The target is a MoaD/ThiS family protein from Nitrososphaerota.

Target sequence: MITVRLLGGVKKIVGQELIRITEPVVKVSYIMDLLRKNAAEPARLNFDNVVIAVNGVDCSILGGMDASAKEGDEVTVVTIVHGGGTAF

Starting minibinder: SLSPFQQYLKGIREIYQGIKPLLEGKEAPYTVKELREIVNDHHEKFEKANDEGEFDEEDTGFTKAELRRKMKRLFAFFLALLEEVEAQ

Co-folded model of the target and the binder:
Amino acid sequence: MITVRLLGGVKKIVGQELIRITEPVVKVSYIMDLLRKNAAEPARLNFDNVVIAVNGVDCSILGGMDASAKEGDEVTVVTIVHGGGTAF
Amino acid sequence: SLSPFQQYLKGIREIYQGIKPLLEGKEAPYTVKELREIVNDHHEKFEKANDEGEFDEEDTGFTKAELRRKMKRLFAFFLALLEEVEAQ
């Protein structure tokens, strides 16, 4: 199981704190699509204002939307403003 | 053997493991203040190493400037996690 932890503004936008994914391997693009599908305002969730990290490493370093999360991984999603920090 | 950048990523994953119990409200070996200092120290060491050319573009897939932007975003992500802990 892959655990997706939603923090800060992402928690408010999606309305959940935690999502569990039962697939053994997924791409980060799948996770973004899932978050946007559950959000009232999907446009507020994009790669420029959201960090998606796999076990603490920002996916932009791991291949971006093509990076993968696998069974046992913890994915963390937080909003940021351009240039760092959290936003909401 | 791990490349210089892969060794940095190992340290990044360790920082996340240090923050995780605080996010979960569990006993943790480090305080928020200590982890903020660790994050900032790691950021300074990264900047020095990157400026000195320790990270090979062929290994990382990024220019010095690209890598600096991605790592700045990653360190901002850690600071945002610590802000989430403080907001609990």

All the structures and binding effects described here come from computation rather than measurement.

## Trial 1: E54K

The E54K variant is predicted to bind about as well as the starting design, which stays as our reference, the best design so far. Binder position 54 sits in a loop, where neither glutamate nor lysine makes lasting contact with the target. The reversed charge probably has nothing to act on.

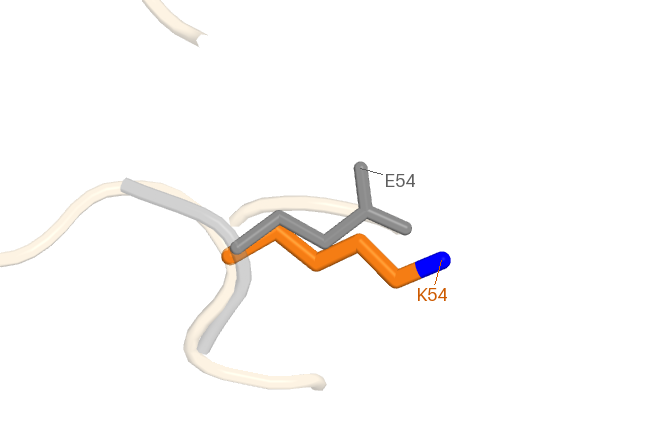
E54K, with the old side chain in gray and the new in orange; target residues, blue in close-ups, are too distant to appear here. These views use one predicted model apiece and draw its polar contacts as dashes; the text follows the consensus of the predictions, so the two can differ.

## Trial 2: F62I

The F62I variant is dropped, with far worse predicted binding. F62 reaches from a binder loop to rest against target I61, while isoleucine finds no stable partner. Binder L74 also loses its contact with target V57. Hydrophobic character alone seems insufficient here without the reach of the ring.

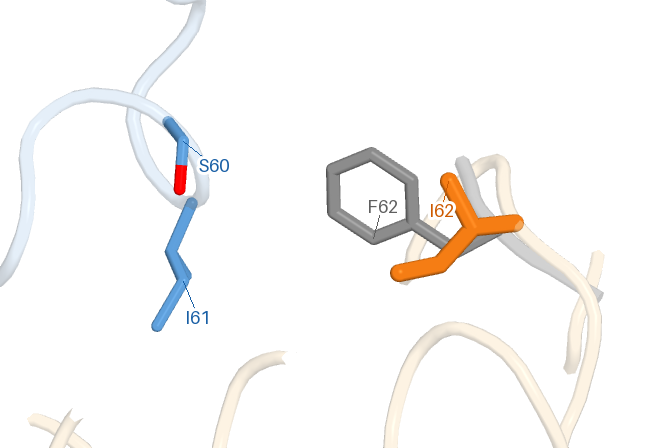
F62I beside target S60 and I61.

## Trial 3: Y16I

With Y16I, the binder is predicted to hold the target far less tightly. Y16, in the binder's first helix, lies against target N55 and G56 and hydrogen bonds to target E74 and T76. The mutant complex cannot be modelled reliably, so its contacts are unknown, but an isoleucine side chain cannot make those hydrogen bonds.

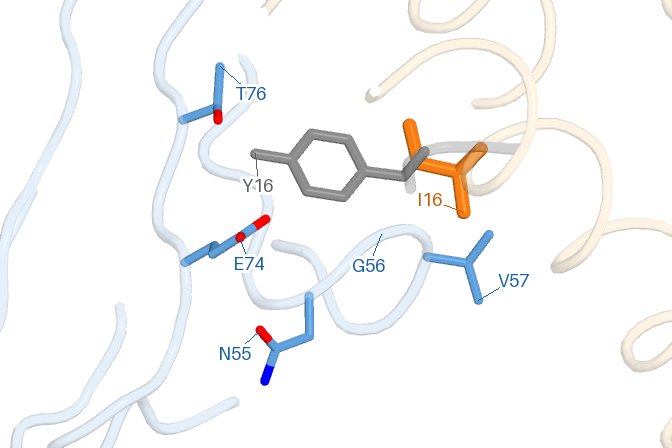
Y16I with target N55, G56, V57, E74 and T76.

## Trial 4: I12A

I12A strengthens predicted binding and joins the reference. Both side chains at this helix 1 position only graze target G56 and V57. Elsewhere, binder K70 gains contact with target S60, while binder L9, R73 and L74 loosen from target I61, V51 and V57, respectively. The contacts do not clearly explain the gain, though a smaller side chain may let the helices settle more comfortably against the target.

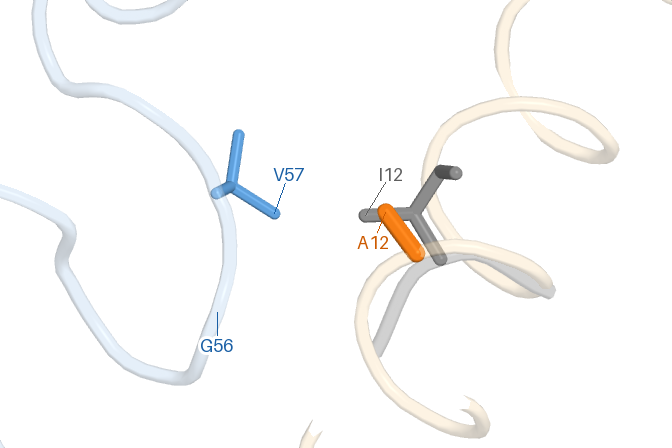
I12A next to target G56 and V57.

## Trial 5: F5W

The F5W variant is a worse predicted binder than the new reference. Either ring on helix 1 leans against target I61, and the mutant adds a contact between that residue and binder M71. No lost contact accounts for the result, so perhaps the bulkier tryptophan simply fits less well.

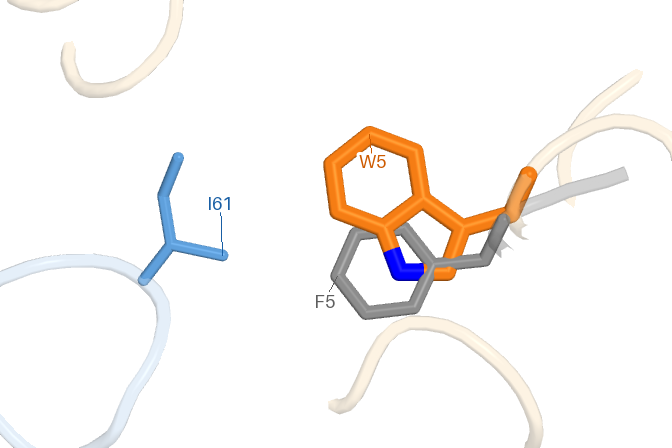
F5W beside target I61.

## Trial 6: E54K

The E54K variant, now built on I12A, brings no real predicted gain or loss and is set aside. The loop position still has no regular target partner. Binder L9 and M71 pick up contacts with target I61, and binder K70 eases off target S60, with little apparent net effect.

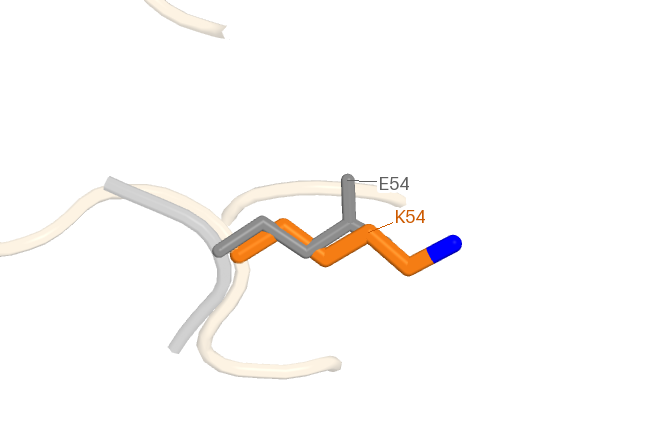
E54K, with no target residue near enough to draw.

## Trial 7: L9Y

With L9Y, modelled binding is far weaker. The reference's leucine in helix 1 only brushes target V57 and I61. Tyrosine sits more firmly on V57, but binder K70 stops resting against target S60 and I61. The larger ring may win its own contact at the expense of the surrounding fit.

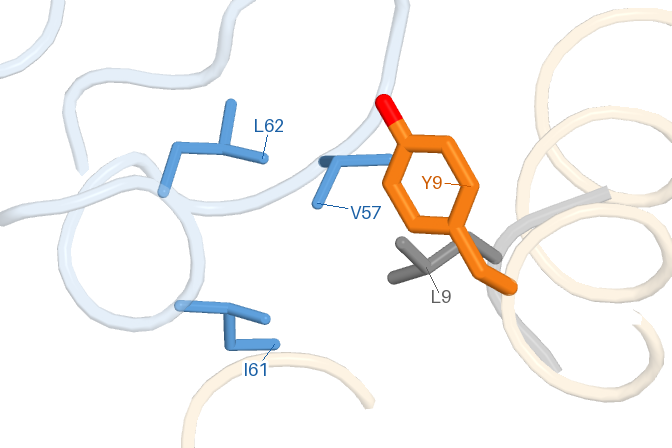
L9Y with target V57, I61 and L62.

## Trial 8: Y16S

Y16S greatly weakens predicted binding. Serine touches target G56 and hydrogen bonds to its backbone, but gives up the tyrosine's contact with target N55 and its hydrogen bond to target E74. Added contacts from binder L9, M71 and L74 to target I61 do not compensate. A hydroxyl on such a short side chain seems a poor substitute.

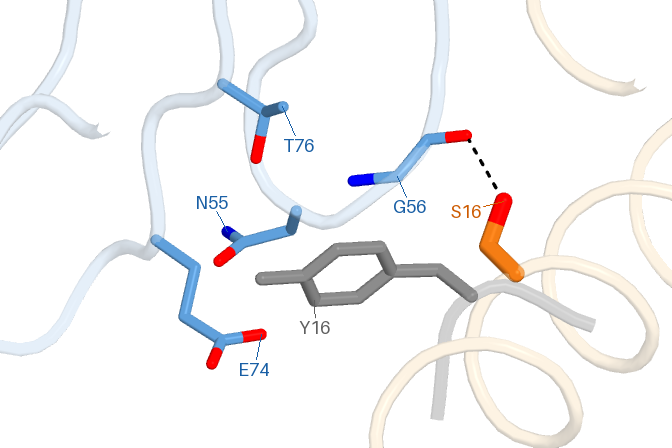
Y16S with target N55, G56, E74 and T76.

## Trial 9: E83L

The E83L variant is computed to be about as good a binder as the reference, and is not kept. At this position in the binder's third helix, neither side chain engages the target consistently, which probably explains the tolerance. Binder L9 and M71 again gain contacts with target I61, without evident benefit.

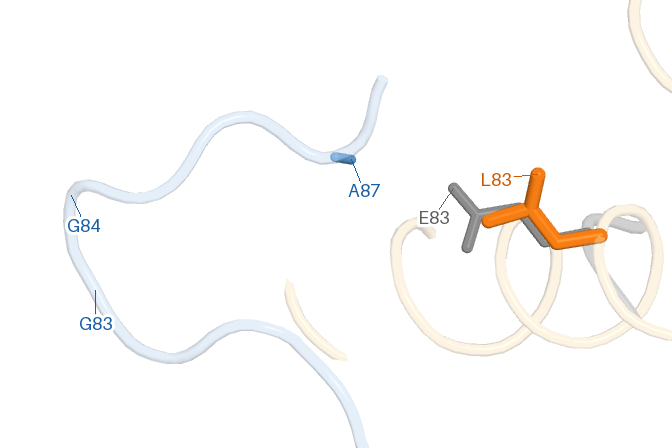
E83L near target G83, G84 and A87.

## Trial 10: F78L

The F78L variant is discarded because its predicted binding is worse. Both residues, on helix 3, only skim target G56. Binder L9 gains contact with target I61 and binder R73 with target V51 and D58, while binder K70 slips off target S60. These shifts offer no clear explanation; the ring may help support the binder's own fold.

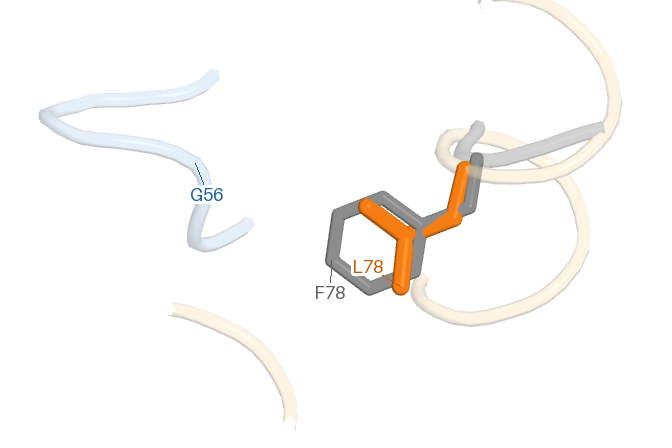
F78L beside target G56.

## Trial 11: K20Y

With K20Y, the binder is expected to grip far less tightly. K20 in helix 1 forms a salt bridge with target E74. Tyrosine still lies against that glutamate and hydrogen bonds to both it and target R5, but carries no charge. The charge pairing appears to be worth more than these neutral replacements.

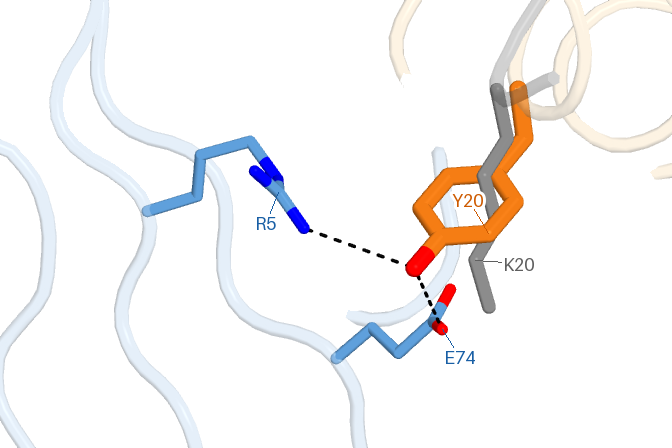
K20Y with target R5 and E74.

## Trial 12: Y16I

Y16I, this time alongside I12A, sharply weakens computed binding. Isoleucine keeps the contact with target G56 but loses target N55 and the hydrogen bond to target E74. Binder F62 also parts from target I61. Gains elsewhere, including a salt bridge from binder E84 to target K11, do not make up the difference.

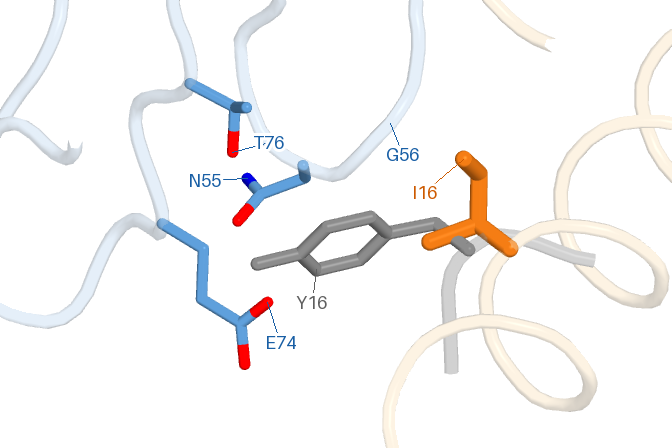
Y16I beside target N55, G56, E74 and T76.

## Trial 13: A12N

The A12N variant is a far worse binder than the reference in the predictions. Alanine lightly touches target G56 and V57, and asparagine only G56. Binder L9 gains contact with target I61 as binder K70 loosens from target S60. Since alanine beats both isoleucine and asparagine, space is probably tight here, and a partly buried amide may add a further cost.

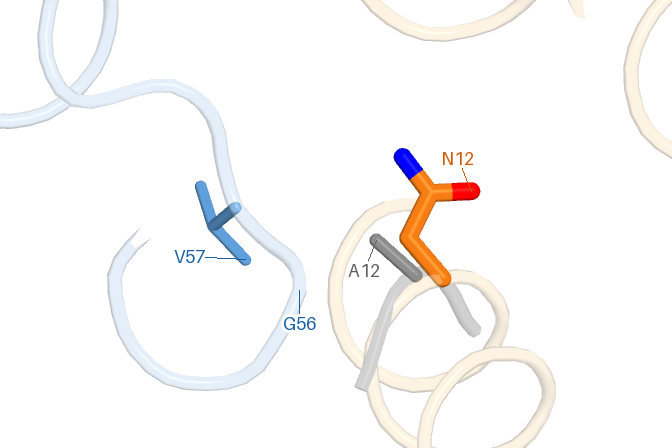
A12N next to target G56 and V57.

## Trial 14: Y16V

The Y16V variant is dropped, as modelled binding is much worse. Like isoleucine, valine retains only target G56, and a salt bridge appears between binder E84 and target K11. Every replacement tried for binder Y16 fares badly, suggesting that it takes a long ring with a polar tip to cover target N55 and reach target E74.

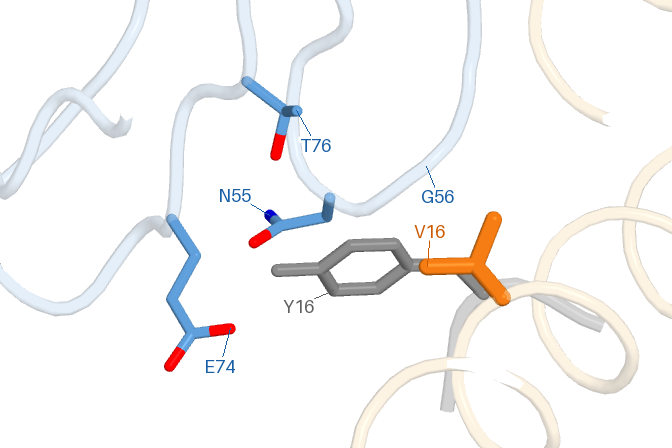
Y16V with target N55, G56, E74 and T76.

## Trial 15: L74Q

With L74Q, the binder is predicted to bind more tightly, and the mutation joins I12A in the reference. Leucine on helix 3 makes only glancing contact with target G56, V57, D58 and I61. Glutamine instead hydrogen bonds to the backbone of target G56 and D58, so the gain plausibly comes from satisfying polar groups on this loop that leucine cannot pair with.

Binder Y16 and R73 also settle against target E74 and D58, respectively, although binder K70 loses its hydrogen bond to the backbone of target S60.

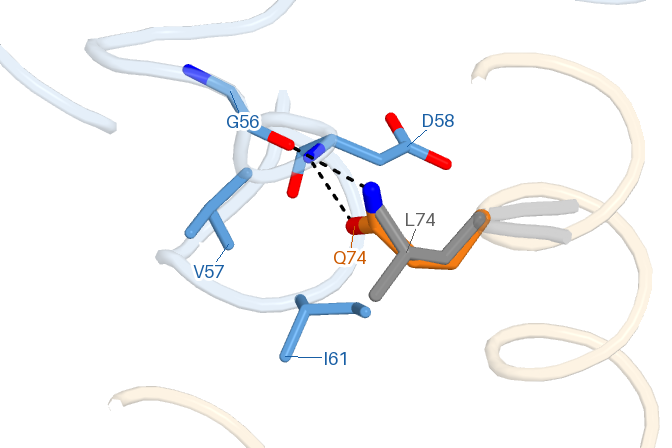
L74Q with target G56, V57, D58 and I61.

## Trial 16: R13K

R13K leaves predicted binding essentially unchanged, so the reference keeps arginine. Either side chain on helix 1 rests against target V57, probably through the hydrocarbon stem they share. Binder K70 regains its hydrogen bond to the backbone of target S60, with no clear payoff.

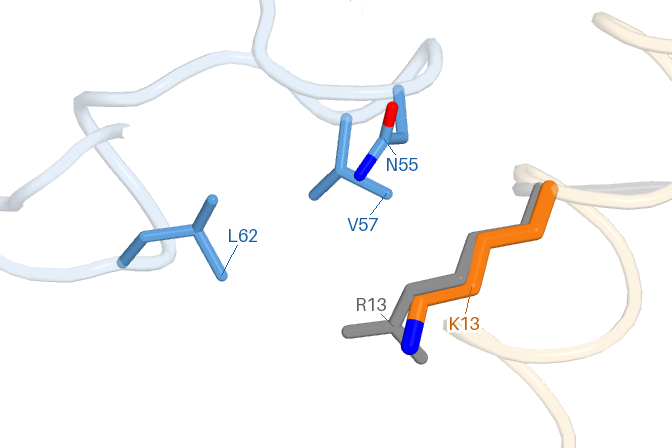
R13K with target N55, V57 and L62.

## Trial 17: K72Y

The K72Y variant roughly matches the reference in predicted binding and is not carried forward. Lysine on helix 3 just reaches target F88, whereas tyrosine lies against target G84 and G85. These belong to the target's glycine-rich tail, which may be too flexible to reward an extra contact.

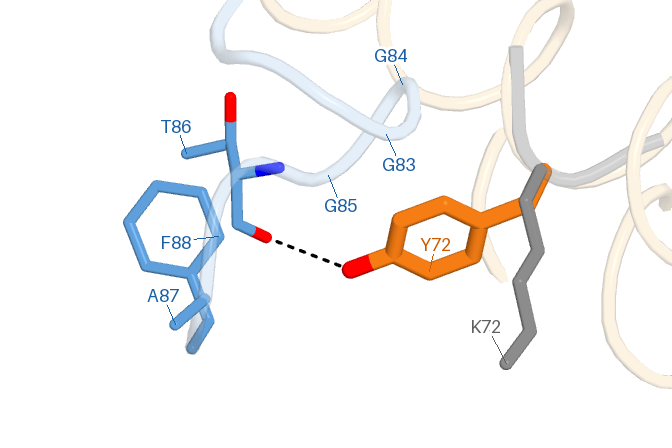
K72Y beside the target stretch from G83 to F88.

## The final design

The best design carries I12A and L74Q. It is predicted to bind far better than the start, and its interface is modelled with confidence.

Final sequence: SLSPFQQYLKGAREIYQGIKPLLEGKEAPYTVKELREIVNDHHEKFEKANDEGEFDEEDTGFTKAELRRKMKRQFAFFLALLEEVEAQ

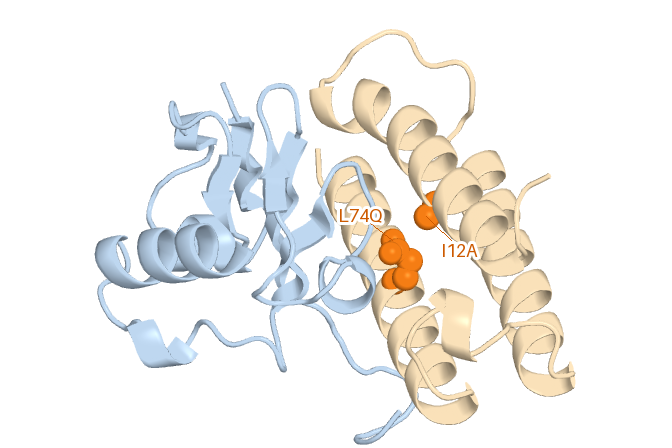
The final complex, with the target in pale blue, the binder in pale orange and the binder's A12 and Q74 side chains as orange spheres.

## What this target wants

The predictions favor a binder that covers the target from N55 to I61 and offers polar partners to target E74. On helix 1, that means tyrosine at binder position 16, a positive charge at 20 and a small residue at 12. On helix 3, glutamine at binder position 74 pairs with the target's loop backbone. Phenylalanines at binder positions 5 and 62 suit target I61.

Other modelled contacts were never tested by mutation. Binder F77 lies across target V51, A53, G56, T76 and V78. Binder R73 and E24 form salt bridges with target D58 and R5, respectively, and binder L23 and E84 meet target L7.

The predictions argue against larger side chains at binder positions 5, 9 and 12, against trading the rings at 16, 62 or 78 for smaller groups, and against giving up the salt bridge at 20. Binder positions 13, 54, 72 and 83 tolerate the mutations tried but gain little from them.